Student: A histidine on a loop of this target, a DUF2513 domain-containing protein from Bacillus, meets another histidine from a 66-residue minibinder.

The target sequence is: MKLNQDCVRNLLLTIEENLSYPGRLTLQELKDSPRLKDFSEKDIIYTMDTLADAGHIELTFPSLGKNVSRMTFNGHSLLDNIRDDKIWAETKNAAAKVAGASFAVLSDIAAEFIKKKVGLS

The starting binder is: VSSERRAKIRLIRAIIHWLTIILAERRRQRRERREEGGEEEEEEKREEEALYRLLAAAETLLAQLQ

Folding the sequences together gives this model.
């Protein structure tokens, strides 16, 4: 299963717009939301799990399912940086290069970051 | 100019977050394969190490721009 990049951004936007204080968002509420209705349940669940593992959201697991309980500081930081459509497009381009990349390509990208470090002085 | 610098900082922060997400995804996938009895490939280990190095390089670049 692979992470859907647009599902990540749309899930974070949905949480920001709909998670009450205090409160939680159920999986069904997420599936029915305007930003997520076109994504499969599997994509939404995978995105929830992956973002939770990465520390961007917190989940709770009542006997009836899986809920988003909170967006963390790191989740807010990510959303703030990708909310802009231009930055998001550039982020997706960079992520695509990394996600499918071989060891050699990843090493070349790391070397490029080092070169930019030298050229910034 | 300061607007160009701020845009670069935002992009690098987004890339750092995304690398963290990719690493978390790979760790989950590896955990699931172990639970199903699968074996871990040497090339996957090398790719994960390269991702950690890239993350470290991006964090260093961000610190220099801030």
């Amino acid at each position: 299963m692979k992470l859907n990049q647009d599902c990540v951004r749309n899930l974070l936007l949905t949480i920001e717009e709909n998670l009450s204080y205090p409160g939680r968002l159920t999986l069904q509420e997420l599936k029915d939301s305007p930003r997520l209705k076109d994504f499969s349940e599997k994509d939404i669940i995978y995105t929830m799990d992956t973002l939770a593992d990465a520390g961007h959201i917190e989940l709770t697991f009542p006997s009836l399912g899986k809920n988003v309980s909170r967006m963390t500081f790191n989740g807010h930081s990510l959303l703030d940086n990708i909310r802009d459509d231009k930055i998001w497009a550039e982020t997706k381009n960079a992520a695509a290069k990394v996600a499918g990349a071989s060891f050699a390509v990843l090493s070349d990208i790391a070397a490029e970051f080092i070169k930019k470090k030298v050229g910034l002085s | 100019v300061s607007s160009e610098r701020r845009a670069k900082i935002r992009l690098i922060r987004a890339i750092i977050h995304w690398l963290t997400i990719i690493l978390a995804e790979r760790r989950r996938q590896r955990r699931e394969r172990r639970e199903e009895g699968g074996e871990e490939e040497e090339e996957e280990k090398r790719e994960e190490e390269a991702l950690y190095r890239l993350l470290a390089a991006a964090e260093t670049l961000l610190a220099q721009l801030q």

How do they fit together?

Tutor: The binder's first helix runs past that residue, target His56, and its second lies along the target helix bearing Phe103 and Phe113. All structures and binding effects here are computed estimates, not measurements. Each design makes swaps in the baseline, the best binder so far.

Student: Is isoleucine 22 to arginine bad news for binding?

Tutor: Yes, predicted binding suffers badly. Ile22, on the first helix, rests against target Val98, and with arginine the binder cannot be placed reliably. A long, charged side chain probably suits that greasy spot poorly.

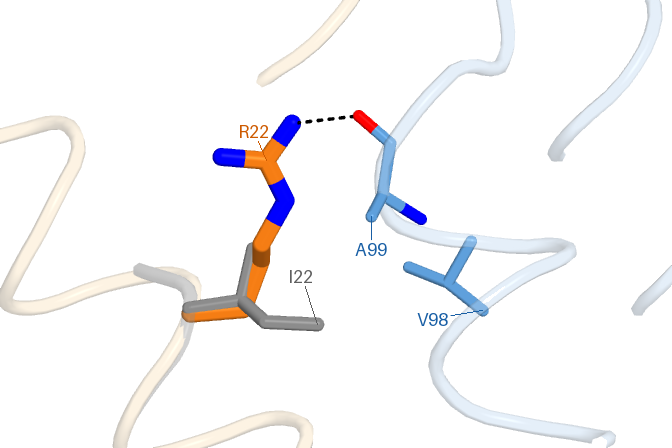
Isoleucine 22 to arginine, with the old side chain gray, the new one orange, and target Val98 and Ala99 blue. Throughout, dashed lines are the polar contacts of just the one model drawn; only those that persist from model to model count as bonds in the text.

Student: Is isoleucine 12 to threonine expected to keep, gain or lose binding?

Tutor: Likely to gain, and this becomes the baseline. Neither side chain at this first-helix position touches the target steadily. Elsewhere, binder Leu11 picks up target Thr91, while binder Arg31 loses its salt bridge to target Asp53. Those shifts don't clearly explain the gain.

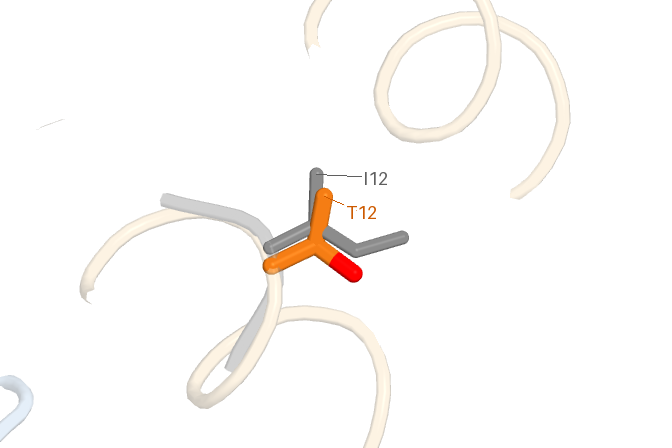
Isoleucine 12 to threonine, with no target residue close enough to draw.

Student: Quick check on leucine 11 to methionine: gain, loss or wash?

Tutor: A large predicted loss. Leu11, on the first helix, sits against target Glu90 and Thr91, but the methionine design has no dependable fit. Both are hydrophobic, so leucine's branched shape may be what matters.

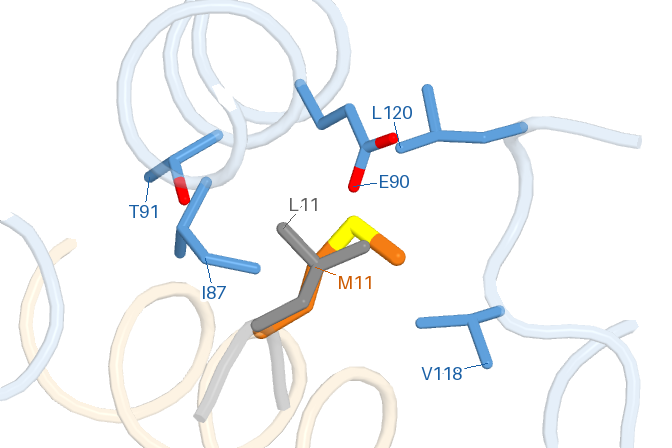
Leucine 11 to methionine, near target Ile87, Glu90 and Thr91.

Student: How does histidine 17 to asparagine, with leucine 54 to isoleucine, stack up against the baseline?

Tutor: Far behind it in predicted binding. His17, on the first helix, hydrogen-bonds to target His56, Ser77 and the Leu78 backbone. Leu54, on the second, nestles against target Ile109, Ala110 and Phe113. No convincing complex forms after the swaps. Asparagine's shorter reach or isoleucine's different branching could be responsible, and this design can't separate them.

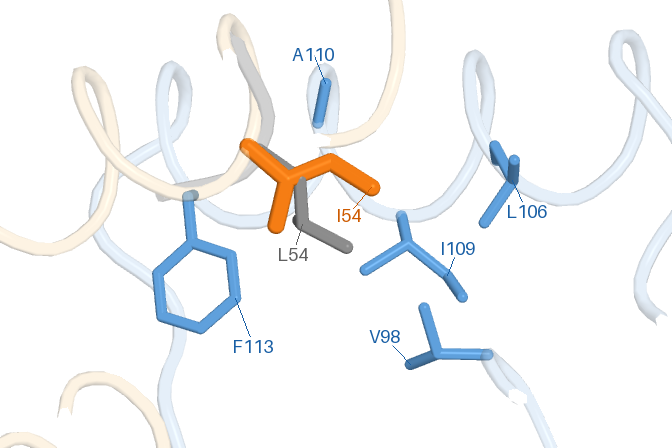
Leucine 54 to isoleucine, near target Ile109, Ala110 and Phe113.

Student: Does glutamate 47 to arginine do anything to binding at all?

Tutor: Not really. It is modelled as neutral, so the baseline stays. Either side chain leans on target Phe103 from the second helix, which suggests the contact depends little on charge.

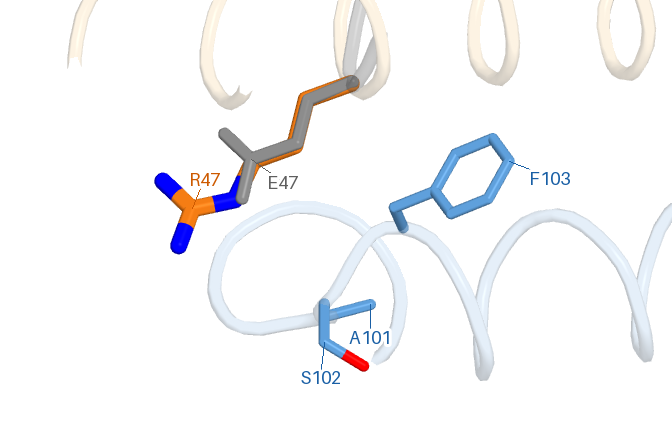
Glutamate 47 to arginine, beside target Ala101, Ser102 and Phe103.

Student: Would you rate isoleucine 15 to phenylalanine positive, negative or null for affinity?

Tutor: Positive, by prediction, and it is carried forward. Ile15, on the first helix, touches target Ala94. Phenylalanine keeps that contact and also reaches target Val98 and Phe113. The larger ring plausibly fills hydrophobic space that isoleucine leaves open, with an aromatic neighbour to lean on.

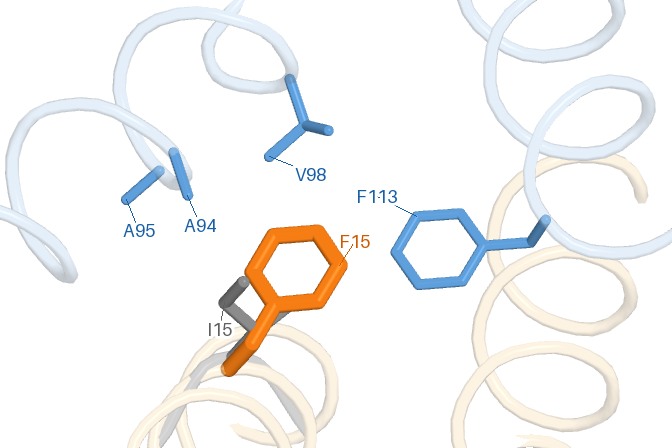
Isoleucine 15 to phenylalanine, among target Ala94, Ala95, Val98 and Phe113.

Student: Frankly, is histidine 17 to serine bad news?

Tutor: Yes, computed binding falls sharply. Serine still touches target Leu78, but histidine's hydrogen bonds to target His56 and Ser77 are gone, along with its contact with Asn74. Serine can hydrogen-bond, but is probably too short to reach these partners.

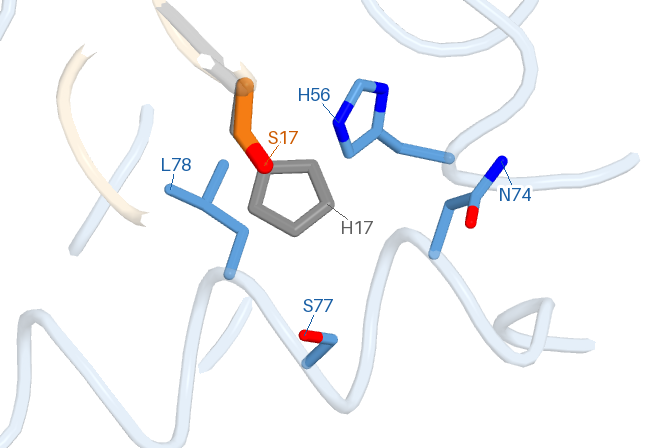
Histidine 17 to serine, facing target His56, Asn74, Ser77 and Leu78.

Student: Should histidine 17 to aspartate, plus threonine 20 to serine, keep, gain or lose binding?

Tutor: It is expected to lose a great deal. Asp17 retains only the contact with target Leu78. Position 20, a turn along the helix, just grazes target Ala54 and His56 either way. A new hydrogen bond from binder Arg10 to target Asn81 doesn't make up the difference. Neither swap is isolated, though the loss fits the other designs lacking His17.

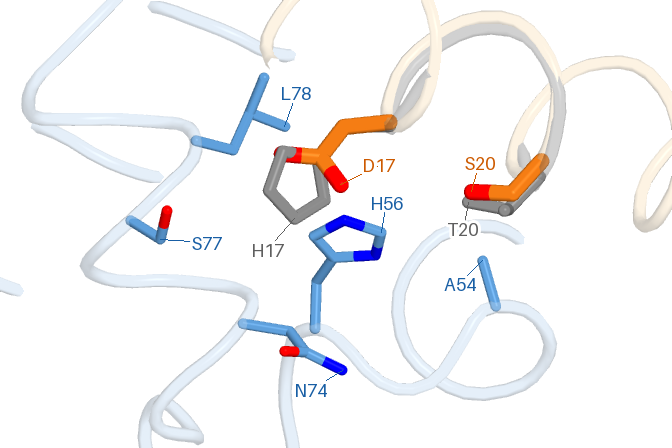
Histidine 17 to aspartate and threonine 20 to serine, near target Ala54, His56, Ser77 and Leu78.

Student: Lysine 8 to aspartate with glutamate 44 to alanine: gain, loss or wash?

Tutor: A heavy loss, as modelled. Lys8, on the first helix, has no steady target contact, and neither residue at position 44, on the second, has one. Asp8 gains a salt bridge to target Lys117, so the contacts don't explain the result. An added charge pair is no guarantee of a better design.

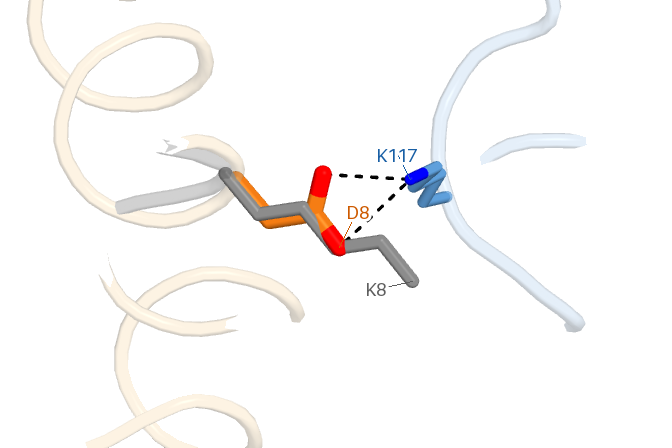
Lysine 8 to aspartate, beside target Lys117.

Student: How does tyrosine 52 to arginine compare with the baseline?

Tutor: Behind it in predicted binding. Neither residue at this second-helix position has a lasting contact with the target. Binder Trp18 and Ile21 even gain contacts, so the interface offers no clear reason.

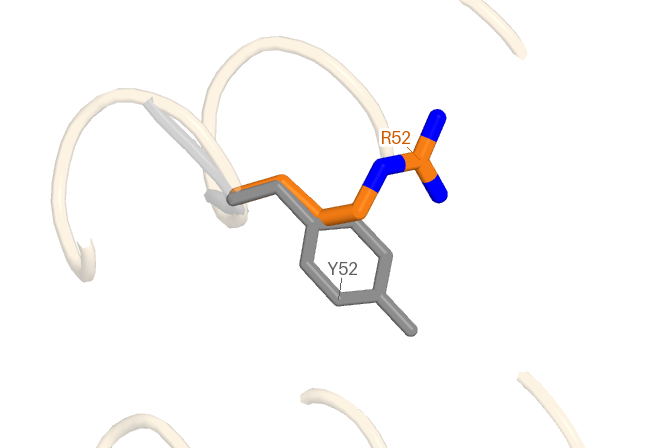
Tyrosine 52 to arginine, with no target residue near enough to show.

Student: Does alanine 7 to arginine change binding at all?

Tutor: Not appreciably in the prediction, so alanine stays. Ala7, early in the first helix, only brushes target Ile87, while arginine forms a salt bridge with target Glu90. Competition from water and the cost of pinning a flexible side chain may cancel the benefit.

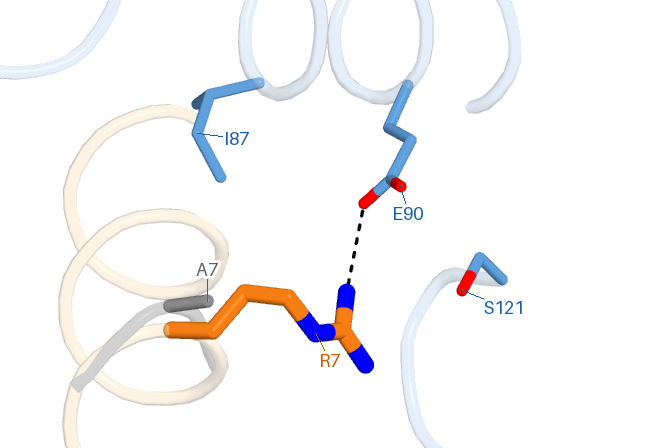
Alanine 7 to arginine, near target Ile87, Glu90 and Ser121.

Student: Rate glutamate 44 to alanine on its own: positive, negative or null?

Tutor: Negative for predicted affinity. Neither side chain holds on to the target, so the cause is unclear. The drop is smaller than when this swap accompanies lysine 8 to aspartate, suggesting that Asp8 adds harm in that pair.

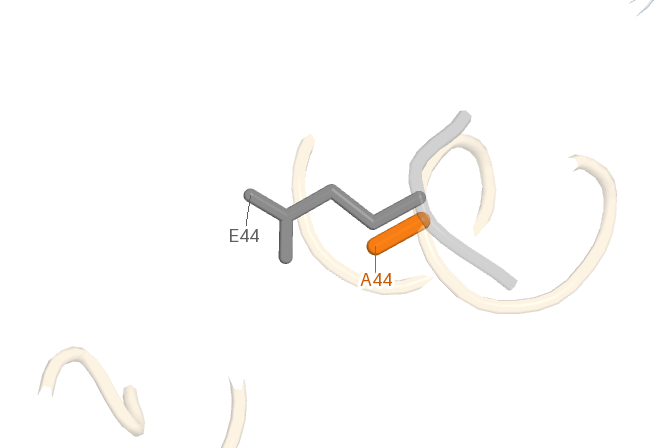
Glutamate 44 to alanine, with no target residue within drawing range.

Student: Is alanine 7 to arginine together with alanine 50 to arginine bad news?

Tutor: Yes, modelled binding suffers severely. Ala50, on the second helix, tucks against target Phe103 and Leu106, and the new design finds no trustworthy placement. Since Arg7 alone is neutral, Arg50 is the likely cause, presumably by forcing bulk and charge into a close hydrophobic fit.

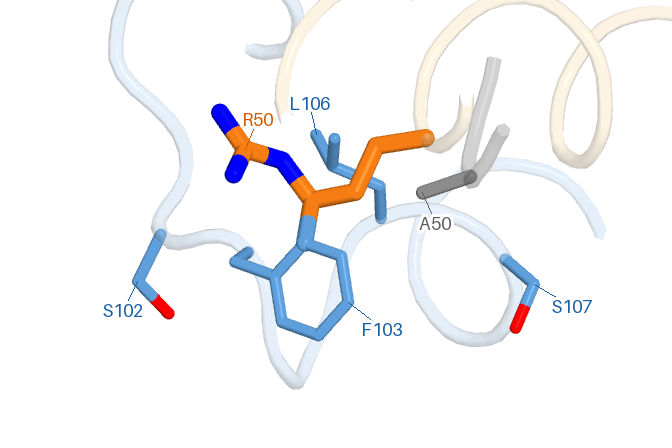
Alanine 50 to arginine, near target Ser102, Phe103, Leu106 and Ser107.

Student: Would isoleucine 21 to tyrosine keep, gain or lose binding?

Tutor: It is expected to lose, by a wide margin. Ile21, on the first helix, fits against target Leu51 and His56. With tyrosine, the binder's position becomes uncertain. The space is probably too tight for a ring tipped with a polar hydroxyl.

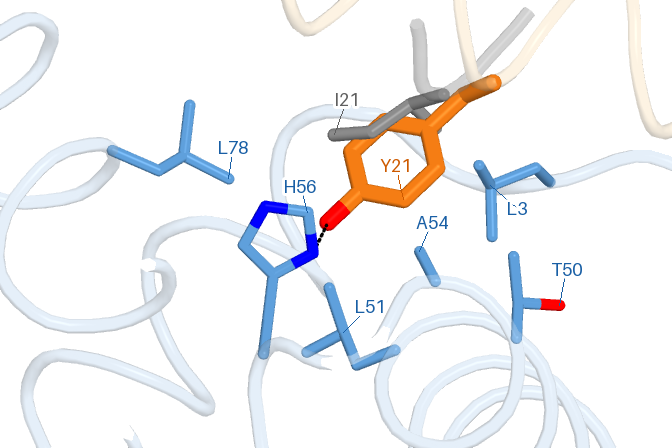
Isoleucine 21 to tyrosine, among target Leu51, Ala54, His56 and Leu78.

Student: Arginine 13 to serine with tryptophan 18 to methionine: gain, loss or wash?

Tutor: A predicted gain, and both first-helix swaps enter the baseline. Where Arg13 simply touches target Asn81, Ser13 hydrogen-bonds to it. Met18 keeps tryptophan's contacts with target Gln5 and Ala95 but gives up Val8 and Trp88. Binder Arg10 also gains target Asn81 and Ile87, and binder Ile21 gains target Ala54. Smaller side chains may let the helix settle better, but neither swap can be credited alone.

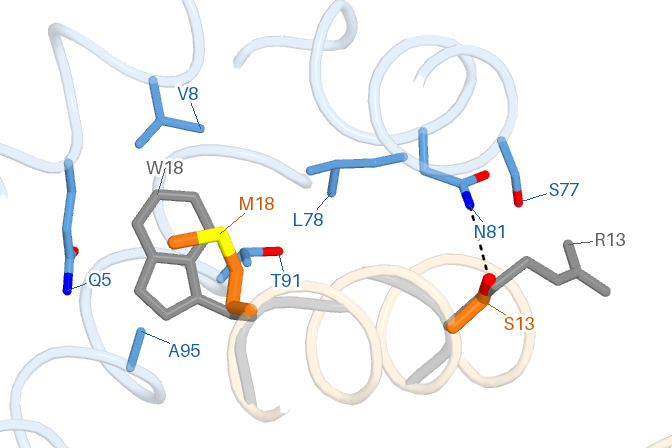
Arginine 13 to serine and tryptophan 18 to methionine, near target Gln5, Val8, Asn81 and Ala95.

Student: Where does glutamate 47 to valine stand against the baseline?

Tutor: Roughly level in computed binding, and it isn't adopted. Glu47 now touches target Ser102 and Phe103, and valine keeps only Phe103. As with arginine here, some hydrocarbon against that ring seems to be enough.

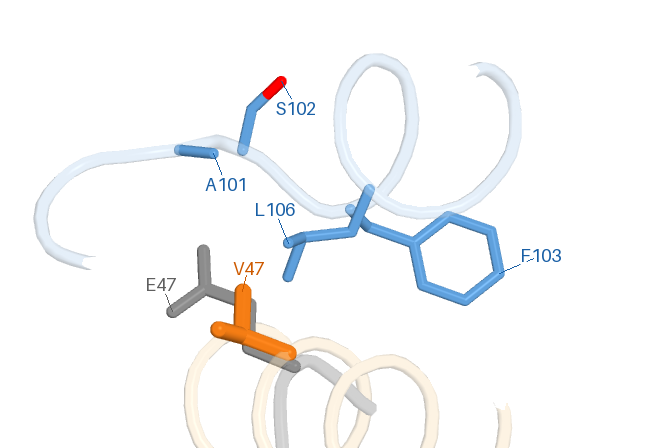
Glutamate 47 to valine, beside target Ser102, Phe103 and Leu106.

Student: Do arginine 28 to phenylalanine and arginine 46 to phenylalanine together do anything?

Tutor: Yes, they weaken predicted binding. Arg28, on the first helix, forms a salt bridge with target Asp53 and hydrogen-bonds to target Thr50 and the Asp49 backbone. Phe28 trades these for contact with target Tyr46, which loses its hydrogen bond to binder Gln29. Binder position 46, on the second helix, touches target Phe103 either way. The lost polar network is a plausible cause, though the swaps aren't separated.

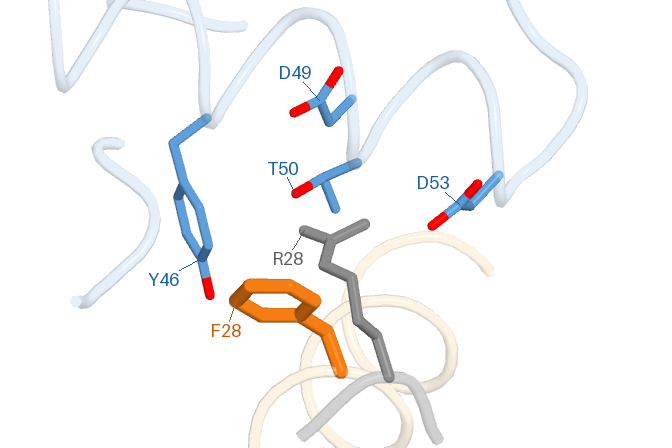
Arginine 28 to phenylalanine, near target Tyr46, Asp49, Thr50 and Asp53.

Student: How would you rate isoleucine 21 to tryptophan with leucine 51 to aspartate?

Tutor: Strongly negative for expected affinity. Ile21 sits against target Leu51, Ala54 and His56, while the binder's own Leu51, on the second helix, meets target Leu106. The altered binder has no credible docked arrangement. Tryptophan may crowd its site, as tyrosine seems to, and aspartate puts charge against a hydrophobic partner. Either could be responsible.

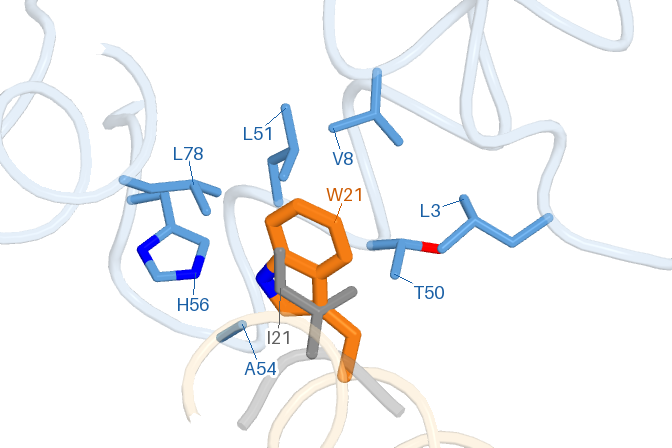
Isoleucine 21 to tryptophan, among target Leu3, Leu51, Ala54 and His56.

Student: Which design comes out best overall?

Tutor: The one combining isoleucine 12 to threonine, arginine 13 to serine, isoleucine 15 to phenylalanine and tryptophan 18 to methionine. It is predicted to bind far better than the start, and its interface is modelled with confidence.

Its sequence is: VSSERRAKIRLTSAFIHMLTIILAERRRQRRERREEGGEEEEEEKREEEALYRLLAAAETLLAQLQ

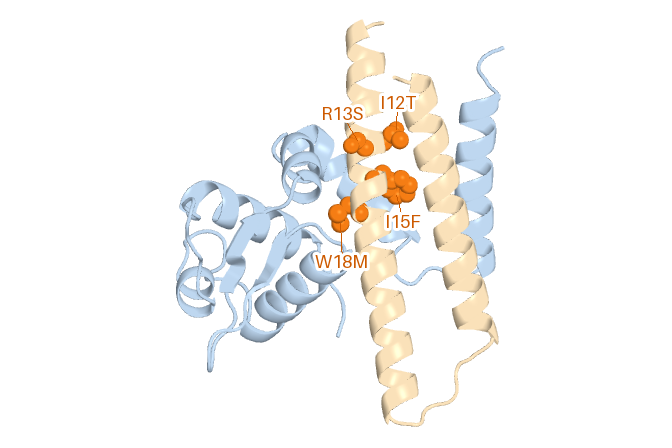
The whole final complex, with the target pale blue, the binder pale orange, and side chains that differ from the start as orange spheres.

Student: So what does this target want from a binder?

Tutor: The predictions favor a closely fitted hydrophobic face with polar anchors. On the binder's first helix, that means histidine at 17 for target His56 and Ser77, phenylalanine at 15 for target Val98 and Phe113, and branched hydrophobic residues at 11, 21 and 22. Serine at 13 and methionine at 18 are favored as a pair, and probably arginine at 28 for target Asp53.

On the second helix, they favor a small residue at 50 and tolerate variety at 47. The binder's leucines at 51 and 54 look worth keeping, though that evidence comes from paired swaps. Binder Thr12, Glu44 and Tyr52 are preferred for reasons the contacts don't reveal.

They argue against replacing binder His17 with shorter polar residues, putting large rings at 21, introducing arginine at 22 or 50, and counting on new salt bridges at the edge of the interface.